Reading an antibody interface on a HicB antitoxin

A tyrosine on a strand stood out at this site, set among helices and loops rich in acidic side chains. It belonged to the target, a type II toxin-antitoxin system HicB family antitoxin from Thermaceae, or possibly one domain of it.

Target sequence: MKLKVLVEYHPELEGAHEPYVARLLDYPELQGYGHTPEEAVQDALSFLEEHLGRPLRVLRQEAELEVA

Starting antibody Fv: VH: QVQLVQSGAEVKKPGASVKVSCKASGYNFLVFIIHWVRQAPGQGLEWMGYINPSDGYTKYNEKFKGKATMTSDTSASTAYMELSSLRSDDTAVYYCARDMRGKRTFLYWGQGTTVTVSS VL: DIVMTQSPSTLSASVGDRVTITCKASQSILSKLAWYQQKPGKAPKLLISDASTLQSGVPSRFSGSGSGTEFTLTISSLQPDDFATYFCQQAQFSYATFGQGTKLEIK

The two are predicted to dock like this:
């Protein structure tokens, strides 16, 4: 299974100390939050495990970076 | 039926360590995060951190980094929290809790474990 | 980190009264707020999730409202069983934050 994950920096969340939001594009209701992009993805994957009713193992990660 | 059963009360001296257990039943232990929450005598609830049993990933409240260590034993469906270098202000009831399926709200709680630290 | 502030810290009321407890978040948590009831010597009990969703088995005299930064828990007609401490908790972020608690005492 291939999962597309969008991670965005939200400056308005700096006060909560978790400005990174990870969205699973195939499961748009499942969002993760984190202080770093990696933490946000980990948080979102935990909800995906609960949603699917089974543990997940990440075998491979690929990334596209958008730069200014 | 989801149930979290914690280990019994502990009395410790300053400088000692304690390891609290939280045995889960009635659900797939690997699928749900286990949180730890403390409550000092007469005080409110304070979130300490969580462990994801599926991969051992932990997140700690910064206040408890270096104090608390969270682990799990998947074959025993049990989460653990160890407190090191105990001080009198570590005296509290310690709860394990499980979220309500992706809601980050705690529907299921252990009965609590009282840790008393005194000279 | 986000701060959750409850008011009042202590509330004295009589059986049959309508009581309201408020919870304020230091920034928006959308509708991601939970309310808990705790009686002495017992674990907290979840009453309300998502600001207004009543948990199964919780009496209908309990209700919750609010969004963004300000939330209320209301007991429409106070019963003797409602003597307890009440906590709000933000549920938006990967960490949990509880309010300091409101002790509801029977006058």

HC and LC mark the binder's heavy and light chains, each numbered sequentially. Every binding judgment here came from assessing a predicted structure, so neither structures nor outcomes were measured.

The first candidate was HC Y57K/LC Y95K. HC Tyr57 in CDR-H2 had rested against target Gln42, while LC Tyr95 in CDR-L3 had lain on target Glu18 and hydrogen-bonded to the Ala16 backbone. The predicted verdict was that binding worsened. Both lysines only grazed the target, suggesting that positive charge could not replace aromatic packing, even on an acidic surface.

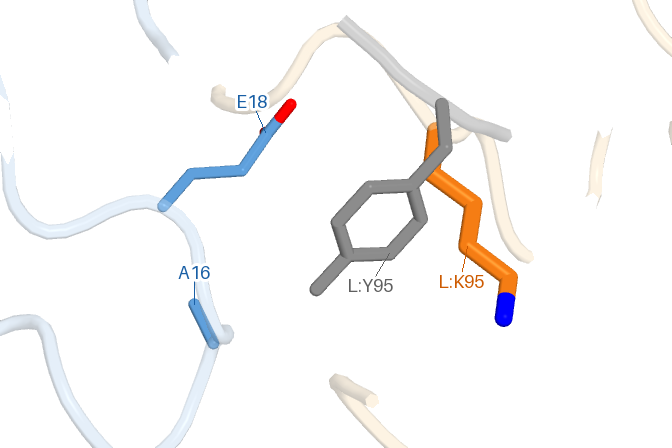
LC Y95K, with the old side chain in gray, the new one in orange, and target Ala16 and Glu18 in blue. In every panel, a dashed line is a polar contact in that particular model; only those that persist from model to model count as bonds in the text.

HC M100E changed a CDR-H3 methionine with no consistent target contact. According to the model, it likely diminished binding. The glutamate brushed target Glu50, and repulsion between the acids may have outweighed contacts gained elsewhere.

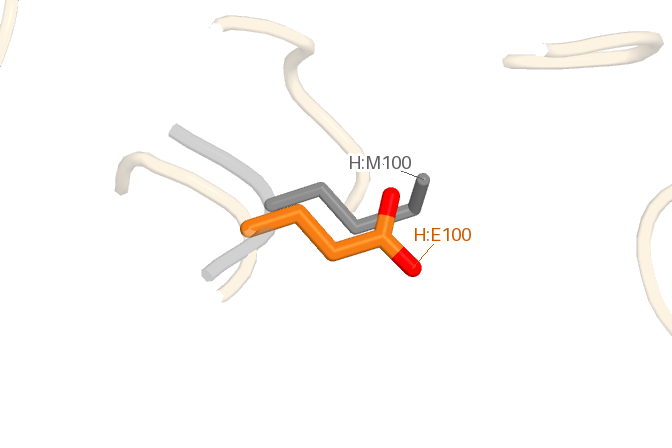
HC M100E, with no target residue near enough to be drawn.

HC S54D/LC Y95G replaced a CDR-H2 serine that hydrogen-bonded to target Glu49, along with the tyrosine on target Ala16 and Glu18. Against the running best, still the starting design, this was predicted to leave a far poorer binder. No reliable complex emerged. An acid facing Glu49 and the missing ring were both plausible causes.

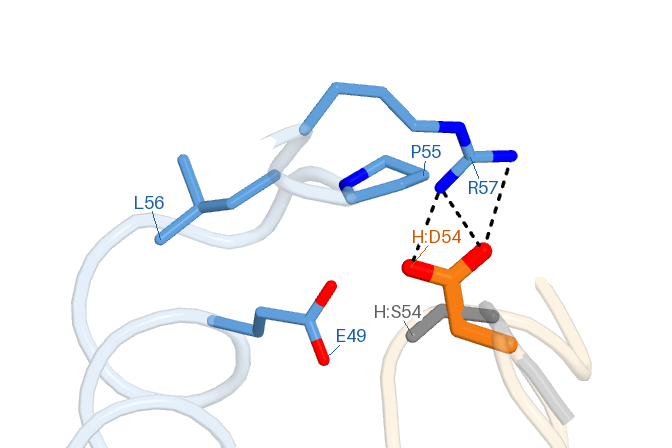
HC S54D with target Glu49, Pro55, Leu56 and Arg57.

LC Q92L changed a CDR-L3 glutamine that lay against target Tyr33. Relative to the running best, it was predicted to be highly beneficial for binding, and it was carried forward. Leucine met the same ring, probably offering it a better nonpolar partner than the amide had. Elsewhere, LC Asp1 gained a backbone hydrogen bond with target Gly15, while HC Arg104 lost its bond to the target Gln31 backbone.

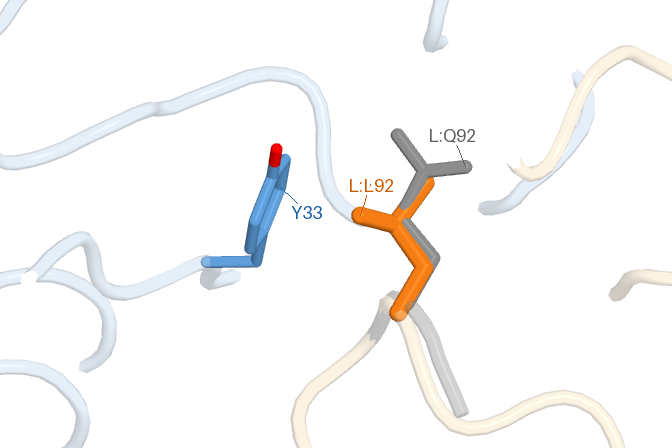
LC Q92L with target Tyr33.

HC Y50H/S54L altered two CDR-H2 residues. The tyrosine had skimmed target Asp43, and the serine had bonded to target Glu49 and touched Pro55. In the computed evaluation, the pair hurt binding badly. Histidine found no lasting contact, while leucine kept Pro55 but lost the Glu49 bond, as did HC Asn52. Depriving that carboxylate of donors probably contributed.

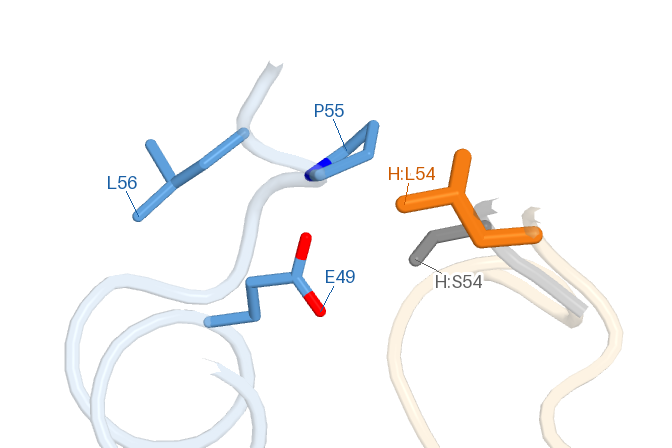
HC S54L with target Glu49, Pro55 and Leu56.

LC Y95R changed only the tyrosine that engaged target Ala16 and Glu18. The modelled verdict was that binding worsened greatly. The binder could not be placed with confidence. As with lysine and glycine, the likely deficit was a ring that both packed and positioned a hydroxyl.

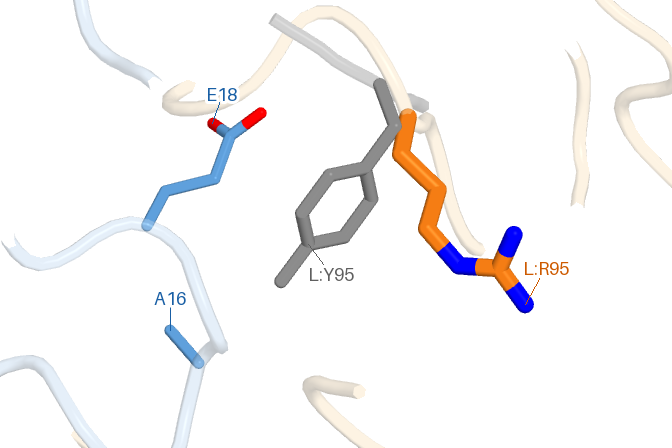
LC Y95R laid onto the earlier design's pose, with target Ala16 and Glu18.

HC L30T/R101E replaced a CDR-H1 leucine on target Pro55 and a CDR-H3 arginine that lay along target Glu50 and His51, bonding to their backbones. By the model's account, it likely had little effect on binding, and it was not kept. Threonine scarcely reached Pro55, but glutamate preserved the arginine's packing and bonded to His51, perhaps explaining why charge reversal was tolerated.

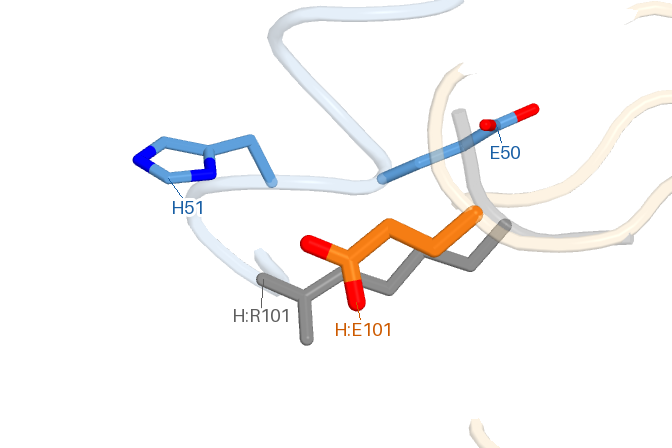
HC R101E with target Glu50 and His51.

HC G102H/R104K altered CDR-H3, where the glycine backbone had bonded to target Glu50 and the arginine had formed a salt bridge with target Asp43 while resting on Phe47. The result was predicted to be a much poorer binder than the running best. Those contacts survived, and histidine added target Leu30 and His51, but HC Arg101 lost its bonds to the target backbone. The loop may have been strained, though the contacts did not fully explain so large a drop.

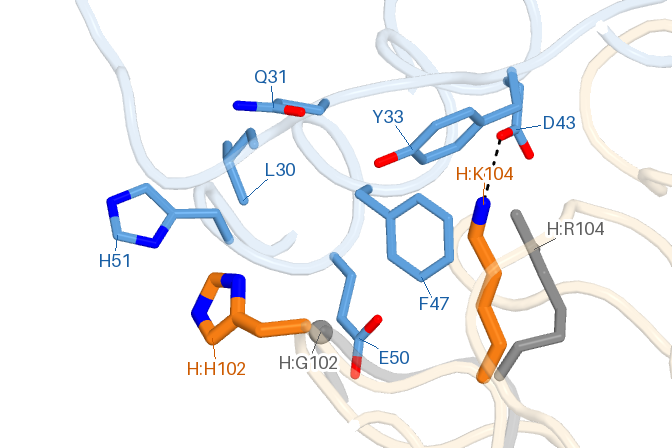
HC G102H/R104K with target residues including Asp43, Phe47, Glu50 and His51.

HC F32Y/LC S94T enlarged a CDR-H1 phenylalanine on target Glu50 and a CDR-L3 serine that touched target Asp43 and bonded to Glu18 through both backbone and hydroxyl. The pair was computed to be detrimental to binding. Both residues kept their contacts, and threonine also pressed against Glu18, while HC Arg101 lost its packing on target His51. No clear cause stood out.

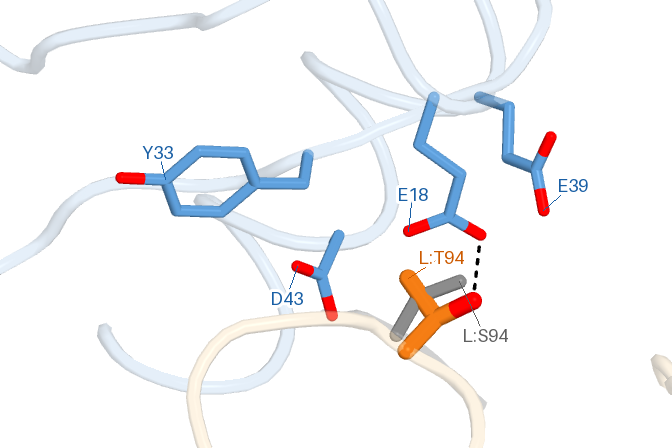
LC S94T with target Glu18, Tyr33, Glu39 and Asp43.

HC I33P/R101L replaced a CDR-H1 isoleucine on target Ser46 and the arginine along target Glu50 and His51. When evaluated, the pair helped predicted binding, and both changes joined LC Q92L in the running best. Proline lightly touched Ser46 and Glu50, leucine lay against Glu50, and HC Val31 shifted from Glu50 to target Glu49 and Pro55. CDR-H1 may have settled more favorably, but neither change was tested alone.

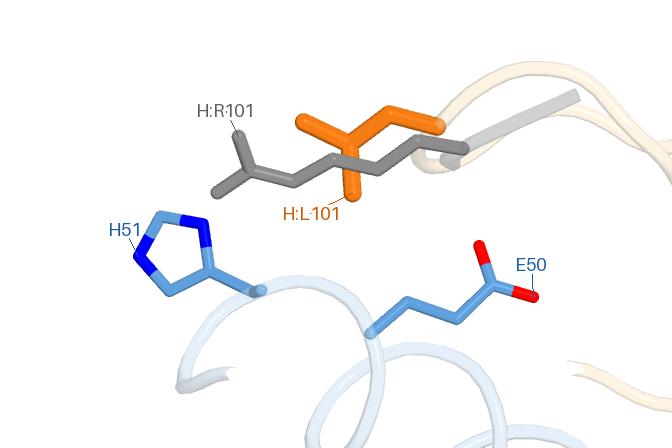
HC R101L with target Glu50 and His51.

HC R104H/LC Y95G exchanged the arginine on target Asp43 and Phe47 and the tyrosine on target Ala16 and Glu18. The computed verdict was that binding worsened sharply. No trustworthy arrangement was found. A shorter, mostly neutral histidine would probably forfeit the salt bridge, while glycine offered no side chain for packing.

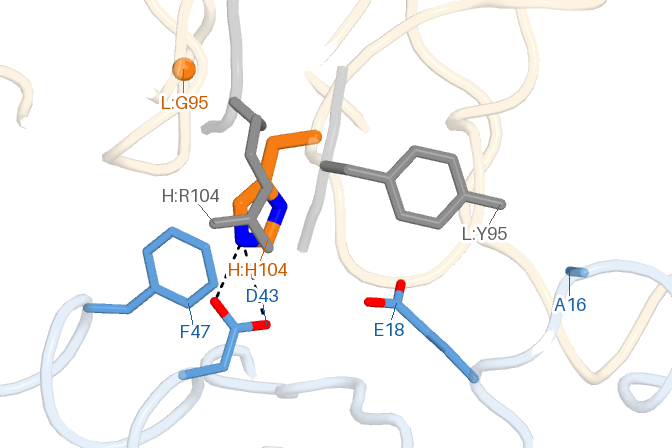
HC R104H/LC Y95G with target Ala16, Glu18, Asp43 and Phe47.

HC R104K/LC S94E changed the same arginine and the serine between target Glu18 and Asp43. From what the model said, this likely diminished binding severely. The binder's placement was uncertain. Putting a carboxylate between two acids was a plausible cause, although lysine may have shared the blame.

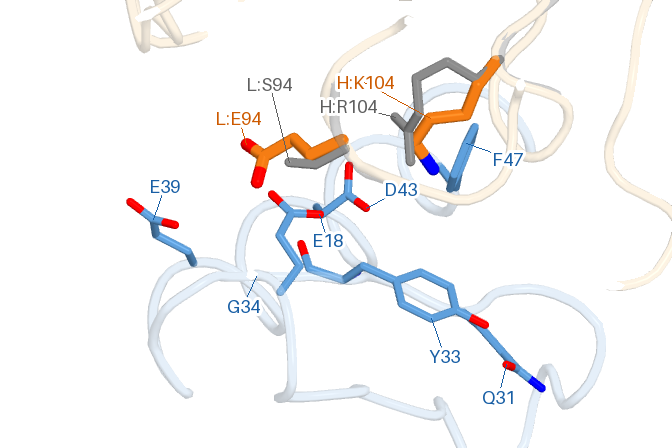
HC R104K/LC S94E laid onto the earlier design's pose, with target residues including Glu18, Asp43 and Phe47.

LC S94H changed that serine alone, at its contacts with target Glu18 and Asp43. It was predicted to leave a far poorer binder than the running best. Histidine still bonded to Glu18 and touched Asp43, but the hydrogen bond from its backbone vanished. Its bulk probably displaced the loop.

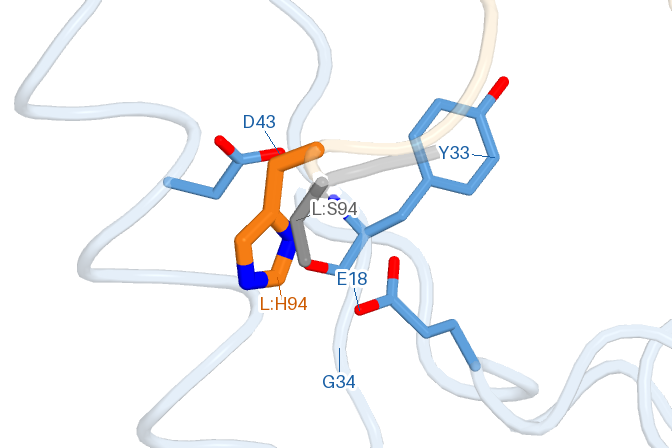
LC S94H with target Glu18, Tyr33, Gly34 and Asp43.

HC D55N neutralized a CDR-H2 aspartate in glancing contact with target Gln42. Relative to the running best, it was expected to be neutral for binding, and it was not retained. Asparagine gained a hydrogen bond to Gln42, perhaps worth little more than the bonds to water it would replace.

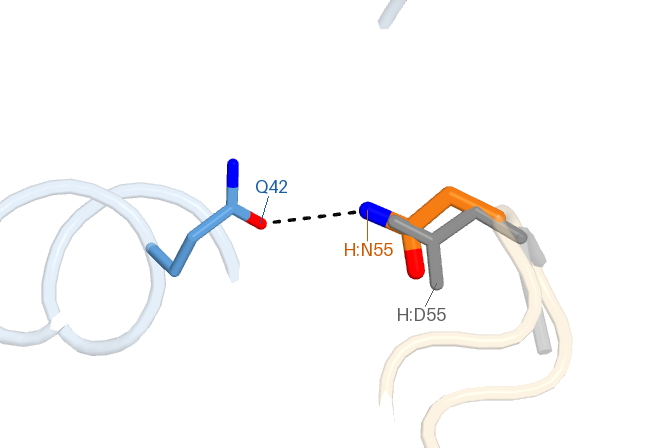
HC D55N with target Gln42.

HC L101E replaced the leucine lying on target Glu50. On evaluation it neither helped nor hurt predicted binding appreciably, so leucine stayed. Glutamate lay against both Glu50 and target His51, again suggesting that charge mattered little at this position.

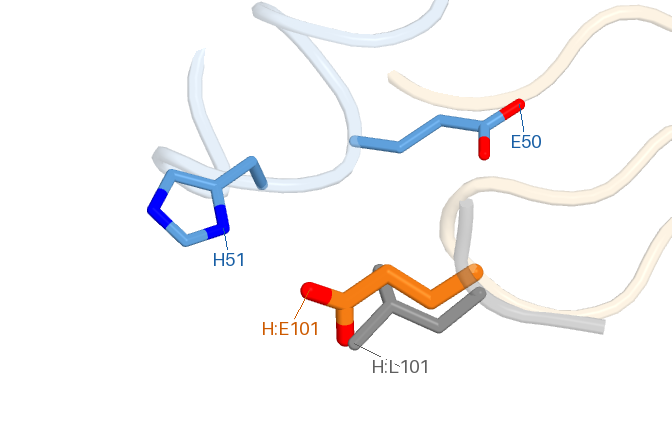
HC L101E with target Glu50 and His51.

HC Y57S/LC S94L shrank the tyrosine on target Gln42 and enlarged the serine at target Glu18 and Asp43. The predicted verdict was that binding worsened greatly. No dependable complex was available to inspect, but lost aromatic packing and a bulky nonpolar group between two acids could each have contributed.

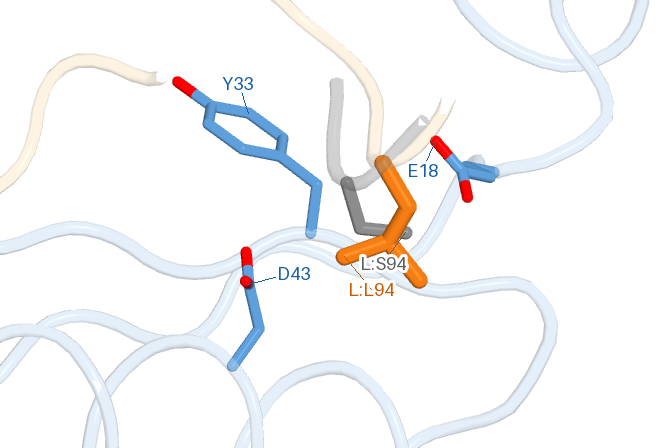
LC S94L with target Glu18, Tyr33 and Asp43.

The best design overall carried HC I33P/R101L and LC Q92L. Its interface was modelled with confidence, and it was predicted to bind far better than the start.

Final sequence: VH: QVQLVQSGAEVKKPGASVKVSCKASGYNFLVFPIHWVRQAPGQGLEWMGYINPSDGYTKYNEKFKGKATMTSDTSASTAYMELSSLRSDDTAVYYCARDMLGKRTFLYWGQGTTVTVSS VL: DIVMTQSPSTLSASVGDRVTITCKASQSILSKLAWYQQKPGKAPKLLISDASTLQSGVPSRFSGSGSGTEFTLTISSLQPDDFATYFCQQALFSYATFGQGTKLEIK

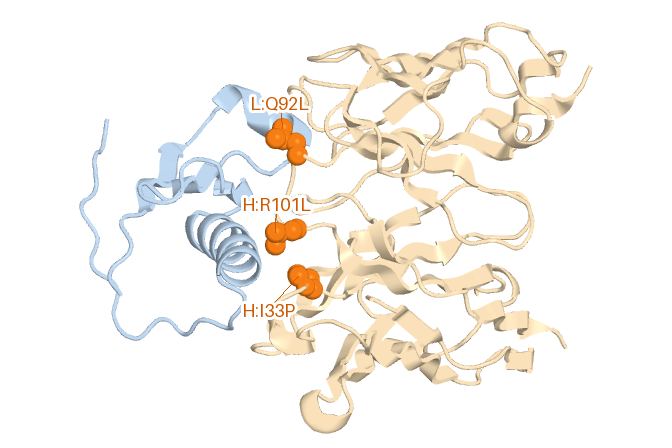
The whole final complex, with the target pale blue, the binder pale orange, and side chains that differ from the start as orange spheres.

The predictions favored a closely fitted CDR-L3, with nonpolar LC Leu92 on target Tyr33, small LC Ser94 bonding to target Glu18, and aromatic LC Tyr95 spanning target Ala16 and Glu18. LC Phe93 packed broadly beside them but was never varied. They also favored keeping HC Ser54 as a donor to target Glu49, HC Tyr57 on target Gln42, HC Gly102 at target Glu50, and HC Arg104 on target Asp43 and Phe47, although that evidence came from paired changes. HC Pro33 was favored together with Leu101, a position that accepted glutamate about equally well.

Despite the target's acidity, the predictions favored fit over simply adding positive charge. They argued against enlarging LC Ser94, trading LC Tyr95 for a basic residue or glycine, and placing an acid at HC position 100.